Designing a minibinder against the NUDIX enzyme YjhB

A tryptophan near the start of the target chain is the landmark of this site, where it meets a cluster of aromatic binder side chains. The target is YjhB, a NUDIX-family ADP-ribose pyrophosphatase from Eubacteriales, and the binder is a helical miniprotein of 78 residues. All structures and outcomes here are computed, and none is confirmed by experiment.

Target sequence: MRRWQPQMLFRVRSSALIINKYDEILLVFHDDSITGEKWLMPPGGGLEAGENALEALVREVKEECGITCCPKELLYVREYVSDNAKLHHMGLFFRANPLNDEETIRIGYDPELENQIIKDCRYYSYEELQRVEVPIYPEILKKQFWNDLASGFMQHQIYLGQQRDKEKK

Starting binder: MSFVEEAKEIFKKAKKEMKKIKSQEKALAYFDKVRDEVYDLLDKHPDATDEDLEIVFEYFDDFWEFMIPRAFRRVLYR

Computed backbone of the complex, before any changes:
Amino acid sequence: MRRWQPQMLFRVRSSALIINKYDEILLVFHDDSITGEKWLMPPGGGLEAGENALEALVREVKEECGITCCPKELLYVREYVSDNAKLHHMGLFFRANPLNDEETIRIGYDPELENQIIKDCRYYSYEELQRVEVPIYPEILKKQFWNDLASGFMQHQIYLGQQRDKEKK
Amino acid sequence: MSFVEEAKEIFKKAKKEMKKIKSQEKALAYFDKVRDEVYDLLDKHPDATDEDLEIVFEYFDDFWEFMIPRAFRRVLYR
């Protein structure tokens, strides 16, 4: 008799690393009142059927932050695995610029969610990020990203490897 | 009632209970408890077919997909 097992789900996510003239990065603040979890990450999301990674990037930034972006070079590739959730993300992180620097940032509404999790979308400085008490994803954005930015991404490490969660039982 | 009909009621009740669970560890433990309950039910239905089990596997898939965005929301974003 065959027993049911959850299947590992592979997803590709596309995320925008948008940096303004003051060397601040655009991040989305998430507050999930259901779990009590809070975190910061760049705008982005999963590819949908028929999209390439750049199309997904532009769509997600518009949905989450209300701005139109111009994708540039791919800066990082990072994998994330949760064995407990049976989820394996391949994350693509592109440098991007706003099409129009004067466009107002507006947080988006996700009609697929029963509870809106996105609470804010704004620029953060390096120093501000050292003081935040919530996780920042991907974790490179806390420290090494700023060294890469200062070097102009000259010969930086693009593939960041796989992060695998160790879940307590 | 048939295996499929009884299993469907188990999952319906299970979804109501899962809504109350916010801990990832407790959510996984409760999922396992429900899975055990369904297989205990199968043992009481010797006439259940492979087709019946395929239908109930879809209920398992649905229940898994119900649990993930509720207890593992942050994981979906990472």

The binder's second and third helices gather around the target's N-terminal loop, which holds that tryptophan, Trp4. Its short fourth helix and last residue lie against target strands carrying Glu37, Trp39 and Tyr80. Each variant makes one mutation in the baseline, meaning the best design so far, and is compared with it.

Q: Binder Gln24, in the second helix, only grazes target Glu37 and Glu167. What does threonine in place of Gln24 do?

A: Predicted binding is weaker, so glutamine stays. Threonine finds no lasting partner. Elsewhere, binder Leu28 leaves target Asn84, while the binder's tail gains contacts with target Tyr80 and Ser82. A side chain that branches close to the backbone may suit this helix less well.

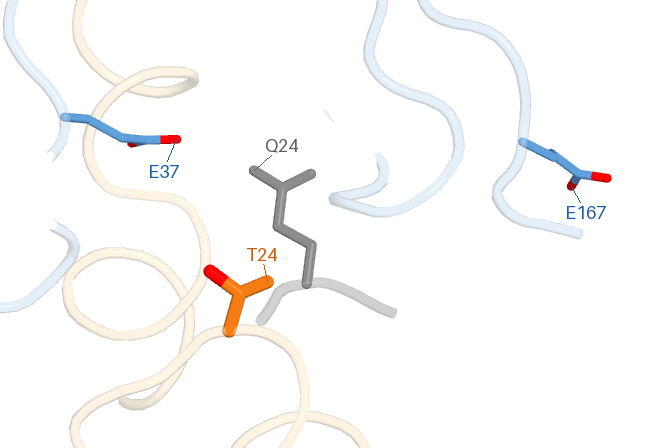
Threonine (orange) in place of binder Gln24 (gray), with target Glu37 and Glu167 in blue. The close-ups each come from a single predicted structure, whose polar contacts are dashed; only those that persist from model to model count as bonds in the text.

Q: Binder Val75, in the fourth helix, rests against target Tyr80 and Leu87. How does glutamate in place of Val75 fare?

A: It comes out ahead in the prediction and becomes the baseline. Glutamate lies against target Tyr80 and Ser82, close to the like charges of Glu37 and Asp165. Binder Arg73 gains a salt bridge to target Asp32, and binder Arg78 a hydrogen bond to target Tyr80. An acid may help organize this arginine-rich tail enough to outweigh any repulsion.

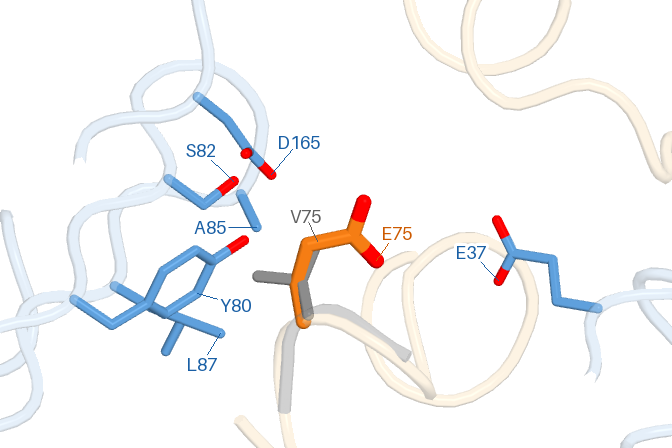
Glutamate in place of binder Val75, with target Glu37, Tyr80, Ser82, Leu87 and Asp165.

Q: Binder Leu53, in the third helix, touches target Met1. What happens with valine in place of Leu53?

A: Predicted binding is about the same, and the baseline keeps leucine. Valine still reaches Met1, although binder Tyr39 and Glu54 lose their polar links to target Arg2. A smaller hydrophobic side chain seems sufficient here.

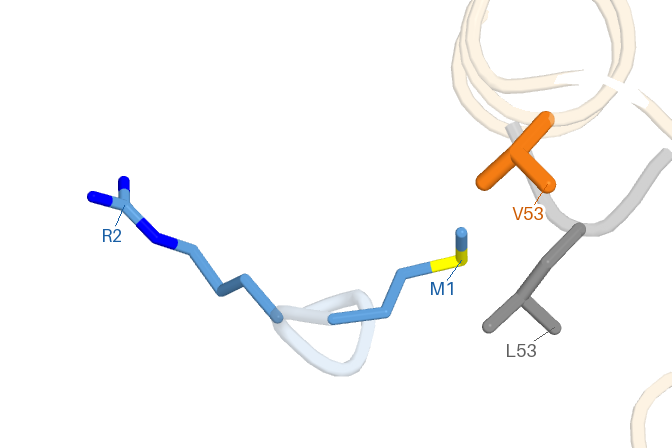
Valine in place of binder Leu53, with target Met1 and Arg2.

Q: Binder Arg70, in the third helix, makes only glancing contact with target Thr35. What follows from lysine in place of Arg70?

A: The variant is predicted to bind more weakly and is dropped. Lysine keeps the positive charge but has no settled contact. Binder Ile68 shifts from target Ala85 to Leu87, and binder Leu28 loses target Asn84, while binder Trp64 and Leu76 gain hydrogen bonds. These mixed changes do not clearly explain the result.

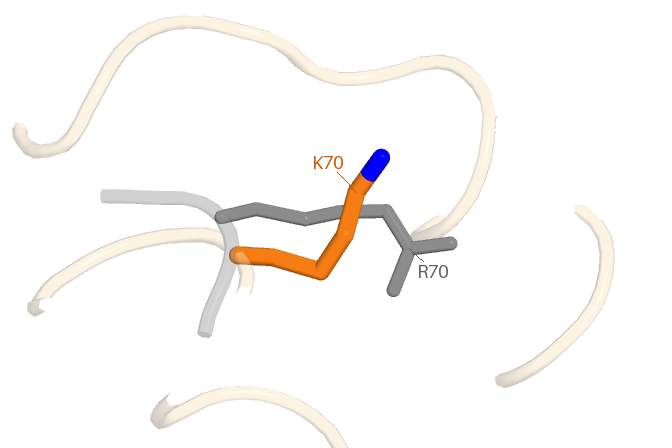
Lysine in place of binder Arg70, with no target residue near enough to be drawn.

Q: Binder Phe60, in the third helix, sits against target Trp4. What is the effect of leucine in place of Phe60?

A: The mutation is predicted to be tolerated, with no clear gain, so phenylalanine remains. Leucine also meets Trp4, suggesting that this contact does not require an aromatic ring. Binder Tyr39 loses its bond to the backbone of target Arg2, and binder Leu76 its contact with target Leu87, at no evident cost.

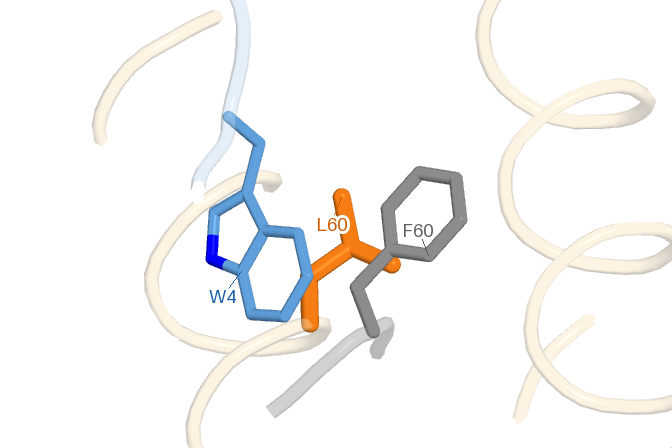
Leucine in place of binder Phe60, beside target Trp4.

Q: Binder Phe57, also in the third helix, lies across target Arg2, Arg3 and Trp4. How does histidine in place of Phe57 compare?

A: This variant is predicted to bind more tightly and is carried forward. Histidine touches only Trp4, and binder Arg35 gains a hydrogen bond to that residue's backbone. Binder Tyr39 and Glu54 lose their links to target Arg2, and binder Arg73 its salt bridge to target Asp32. Removing the bulky phenyl ring may let the target's loop settle differently against the second helix.

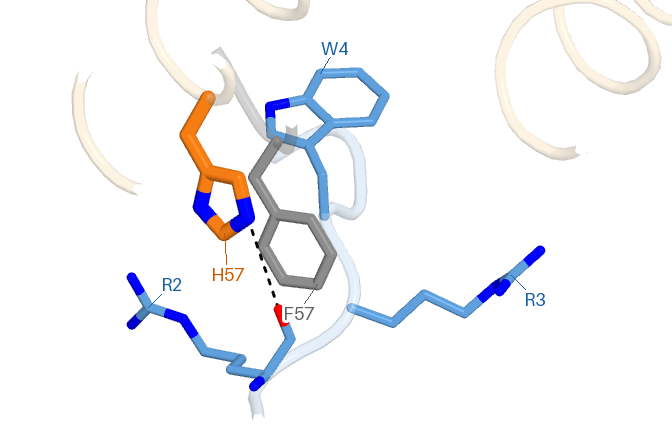
Histidine in place of binder Phe57, with target Arg2, Arg3 and Trp4.

Q: In this baseline, binder Phe60 still leans on target Trp4. What does methionine in place of Phe60 do?

A: It is predicted to weaken binding and is not kept. Methionine maintains contact with Trp4, and binder Arg73 regains target Asp32, but binder Arg35 loses its bond to the Trp4 backbone. A flexible, unbranched chain may support the tryptophan less firmly than phenylalanine or leucine does.

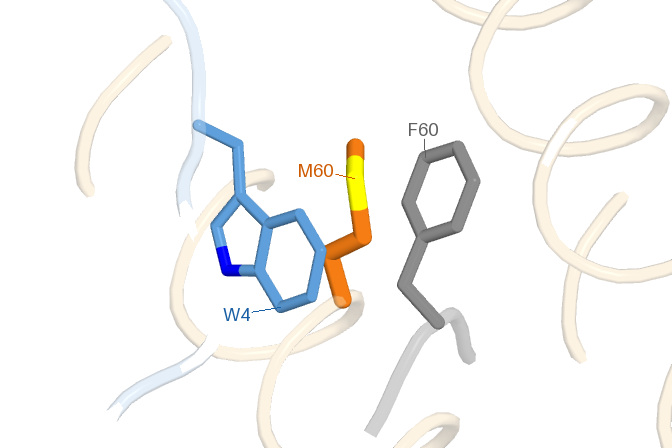
Methionine in place of binder Phe60, beside target Trp4.

Q: Binder Lys22, in the loop before the second helix, lies against target Ile34. What comes of methionine in place of Lys22?

A: The two designs come out level in the prediction, and lysine stays. Methionine makes the same contact, which probably depends on the nonpolar stretch that both side chains offer more than on charge.

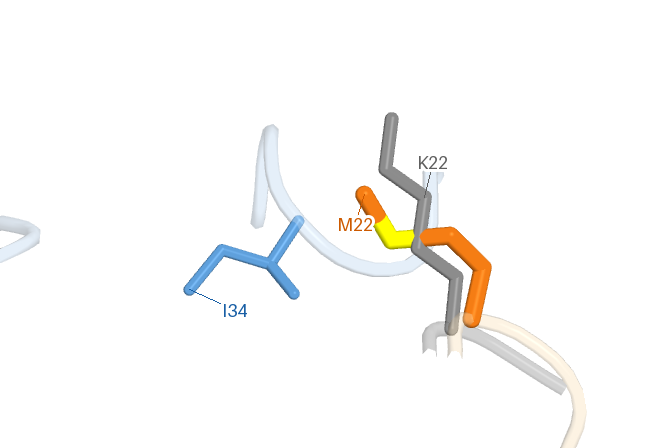
Methionine in place of binder Lys22, beside target Ile34.

Q: Binder Asp36, in the second helix, forms a salt bridge with target Arg3. What happens with serine in place of Asp36?

A: Predicted binding is essentially unchanged, and the baseline keeps aspartate. Serine makes no persistent contact, but binder Arg35 also no longer sits near the positive charge of target Arg3. The lost attraction and the relieved repulsion may roughly cancel.

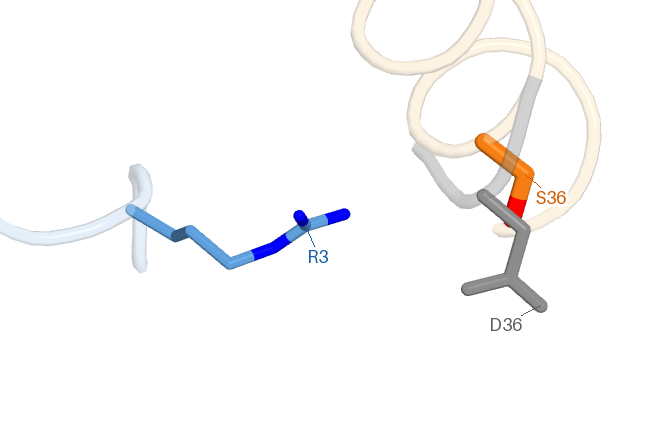
Serine in place of binder Asp36, with target Arg3.

Q: Binder Phe72, between the third and fourth helices, covers target Asn84 and Ala85. How does leucine in place of Phe72 fare?

A: It comes out behind in the prediction, so phenylalanine is retained. Leucine reaches Ala85 alone. Binder Gln24 picks up a hydrogen bond to target Asn84, while binder Arg78 loses one to target Gln163. The broad ring probably spans this target loop better than leucine can.

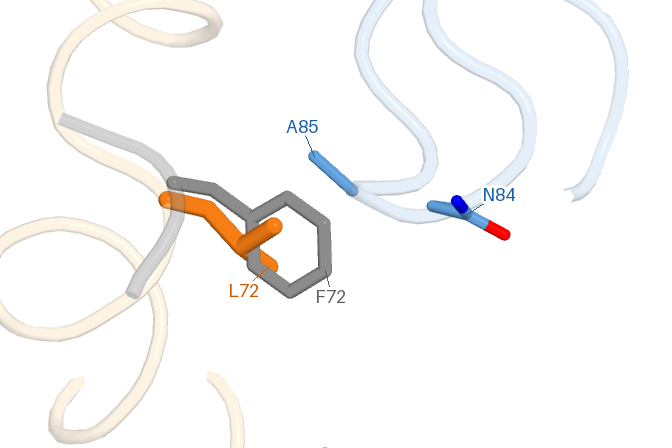
Leucine in place of binder Phe72, with target Asn84 and Ala85.

Q: Binder Glu75 touches target Tyr80 and Ser82 and sits near the negative charge of target Glu37. What is the effect of arginine in place of Glu75?

A: Predicted binding is far weaker, and glutamate stays. Arginine still touches Tyr80 and Ser82, adds a hydrogen bond to Tyr80, and forms salt bridges with target Glu37 and Asp165, so the contacts do not explain the loss. One possibility is that another positive charge among binder Arg73, Arg74 and Arg78 unsettles the tail.

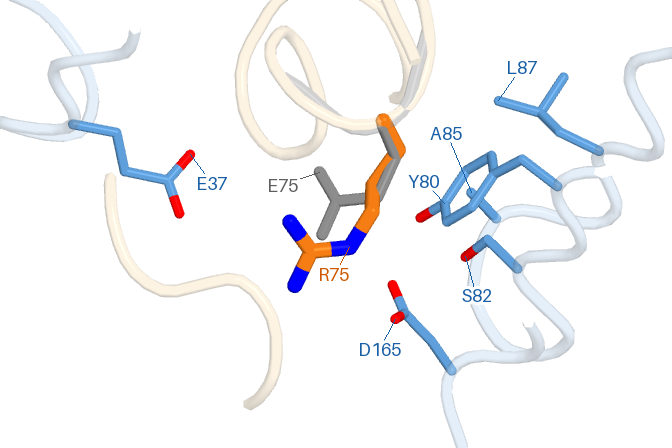
Arginine in place of binder Glu75, with target Glu37, Tyr80, Ser82 and Asp165.

Q: Binder Tyr39, in the second helix, rests on target Arg3 and hydrogen-bonds to the backbone of target Trp4. What follows from isoleucine in place of Tyr39?

A: The mutation is predicted to be severely damaging and is discarded. Isoleucine touches target Met1 instead and has no hydroxyl to bond with the backbone. Binder Arg35 loses its own bond to Trp4, although binder Arg73 regains target Asp32. Tyrosine's reach and polar tip probably help hold the target's loop in position.

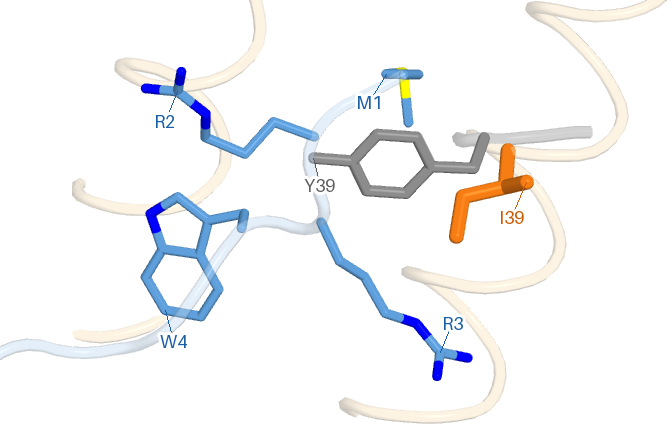
Isoleucine in place of binder Tyr39, with target Met1, Arg2, Arg3 and Trp4.

Q: The binder's terminal Arg78 touches target Tyr80 and Tyr137, hydrogen-bonds to Gln163 and forms a salt bridge with Asp165. It also makes a backbone hydrogen bond to the target's own Arg78, whose like charge is close by. What does tyrosine in place of binder Arg78 do?

A: The variant is predicted to bind more weakly, and arginine is kept. Tyrosine lies against target Arg78, Tyr80 and Tyr137 and makes a backbone hydrogen bond to target His89. The links to Gln163 and Asp165 disappear, and binder Arg74 stops resting against target Tyr137. The ring's contacts apparently cannot make up for these losses.

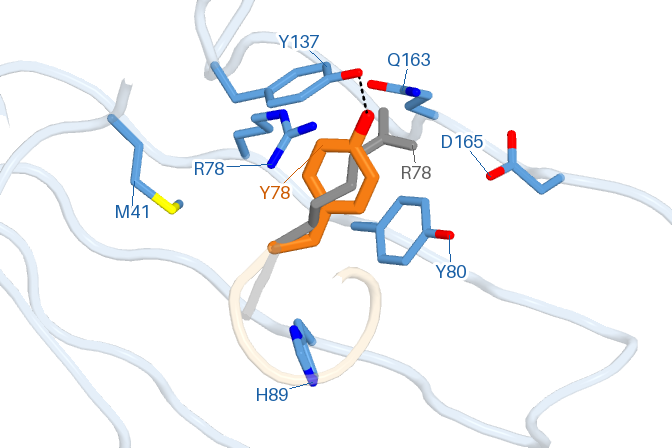
Tyrosine in place of binder Arg78, with target Arg78, Tyr80, His89, Tyr137, Gln163 and Asp165.

Q: Binder Ala71, at the end of the third helix, just brushes target Thr35. How does isoleucine in place of Ala71 compare?

A: It is predicted to strengthen binding and joins the baseline. Isoleucine settles against Thr35, and neighbouring binder Arg70 now meets target Ile34. The larger hydrophobic side chain probably fills space that alanine leaves open beside this target loop.

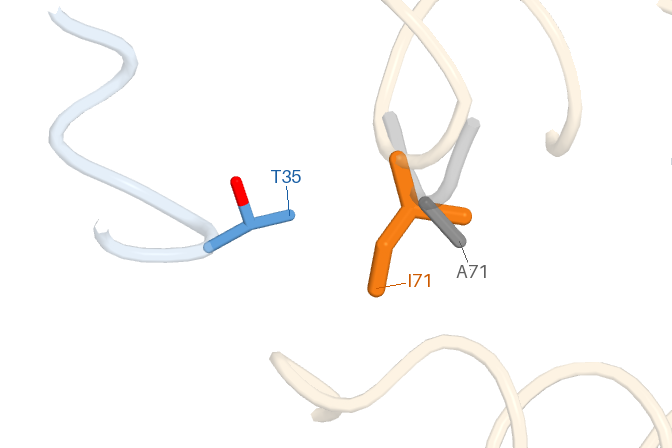
Isoleucine in place of binder Ala71, beside target Thr35.

Q: Binder His57 now touches target Trp4 and hydrogen-bonds to the backbone of target Arg2. What happens with methionine in place of His57?

A: Predicted binding holds about steady, and histidine remains. Methionine lies against both Arg2 and Trp4, while binder Tyr39 takes up a hydrogen bond to the Arg2 backbone. That exchange may compensate for the loss of histidine's bond.

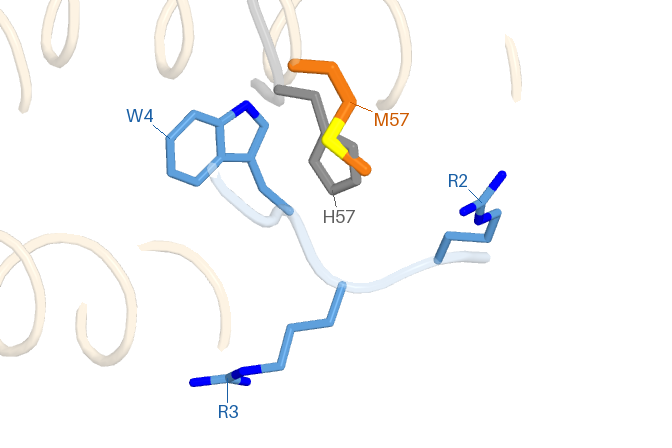
Methionine in place of binder His57, with target Arg2, Arg3 and Trp4.

Q: With His57 and Ile71 in the binder, Phe60 continues to contact target Trp4. What does leucine in place of Phe60 do in this setting?

A: It is again predicted to be tolerated without benefit, and the baseline stands. Leucine keeps the Trp4 contact, though binder Arg35 loses its bond to the Trp4 backbone. Methionine at position 60 costs the same bond, so that loss alone is unlikely to explain its weaker predicted binding.

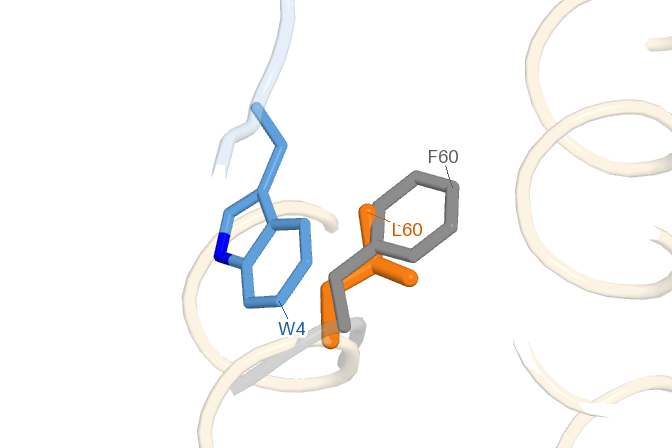
Leucine in place of binder Phe60, next to target Trp4.

Q: Binder Arg70 rests against target Ile34 in this baseline. What comes of leucine in place of Arg70?

A: The variant comes out about even in the prediction and is not adopted. Leucine only skims Ile34, while binder Arg73 regains its salt bridge to target Asp32. Positive charge at position 70 therefore seems dispensable, at least with isoleucine beside it.

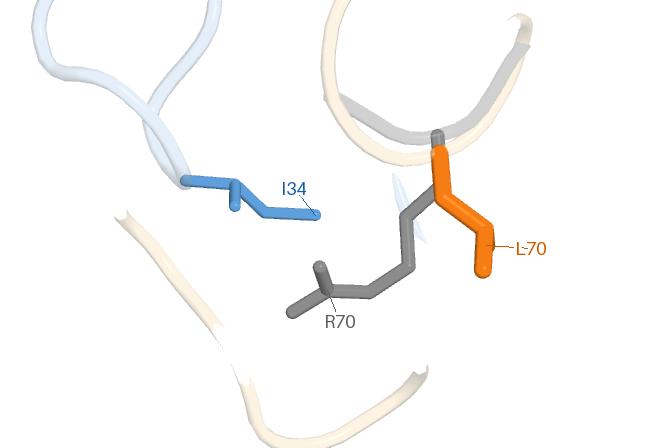
Leucine in place of binder Arg70, with target Ile34.

The best design overall has glutamate in place of Val75, histidine in place of Phe57 and isoleucine in place of Ala71. Its predicted binding is far stronger than that of the starting design, and its interface is modelled with confidence.

Final binder: MSFVEEAKEIFKKAKKEMKKIKSQEKALAYFDKVRDEVYDLLDKHPDATDEDLEIVHEYFDDFWEFMIPRIFRRELYR

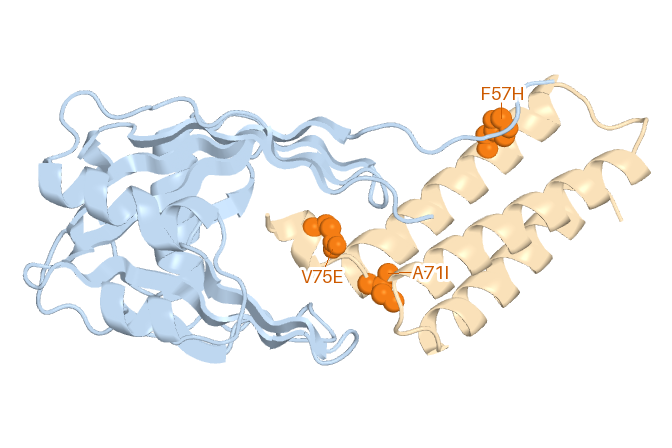
The whole final complex, with the target in pale blue, the binder in pale orange and the side chains that differ from the start as orange spheres.

Around target Trp4, the predictions favor a nonpolar cradle combined with hydrogen bonds to the loop's backbone. Binder Phe31, Asp61 and Trp64 contact the tryptophan, though no variant tests them. Binder position 39 strongly favors tyrosine over isoleucine, position 57 does well with histidine or methionine, and position 60 takes phenylalanine or leucine.

Along the other target loops, the predictions favor a broad ring at binder position 72 against target Asn84 and Ala85, and isoleucine at position 71 against target Thr35. Over the strands, where binder Arg74, Leu76 and Tyr77 also make contact, they favor glutamate at position 75 and an arginine at position 78 that reaches target Asp165. Binder positions 22, 36 and 53 accept the substitutions tried.

The predictions argue most strongly against isoleucine at binder position 39 and arginine at 75, however attractive the latter's salt bridges look. They also disfavor threonine at 24, methionine at 60, lysine at 70, leucine at 72 and tyrosine at 78.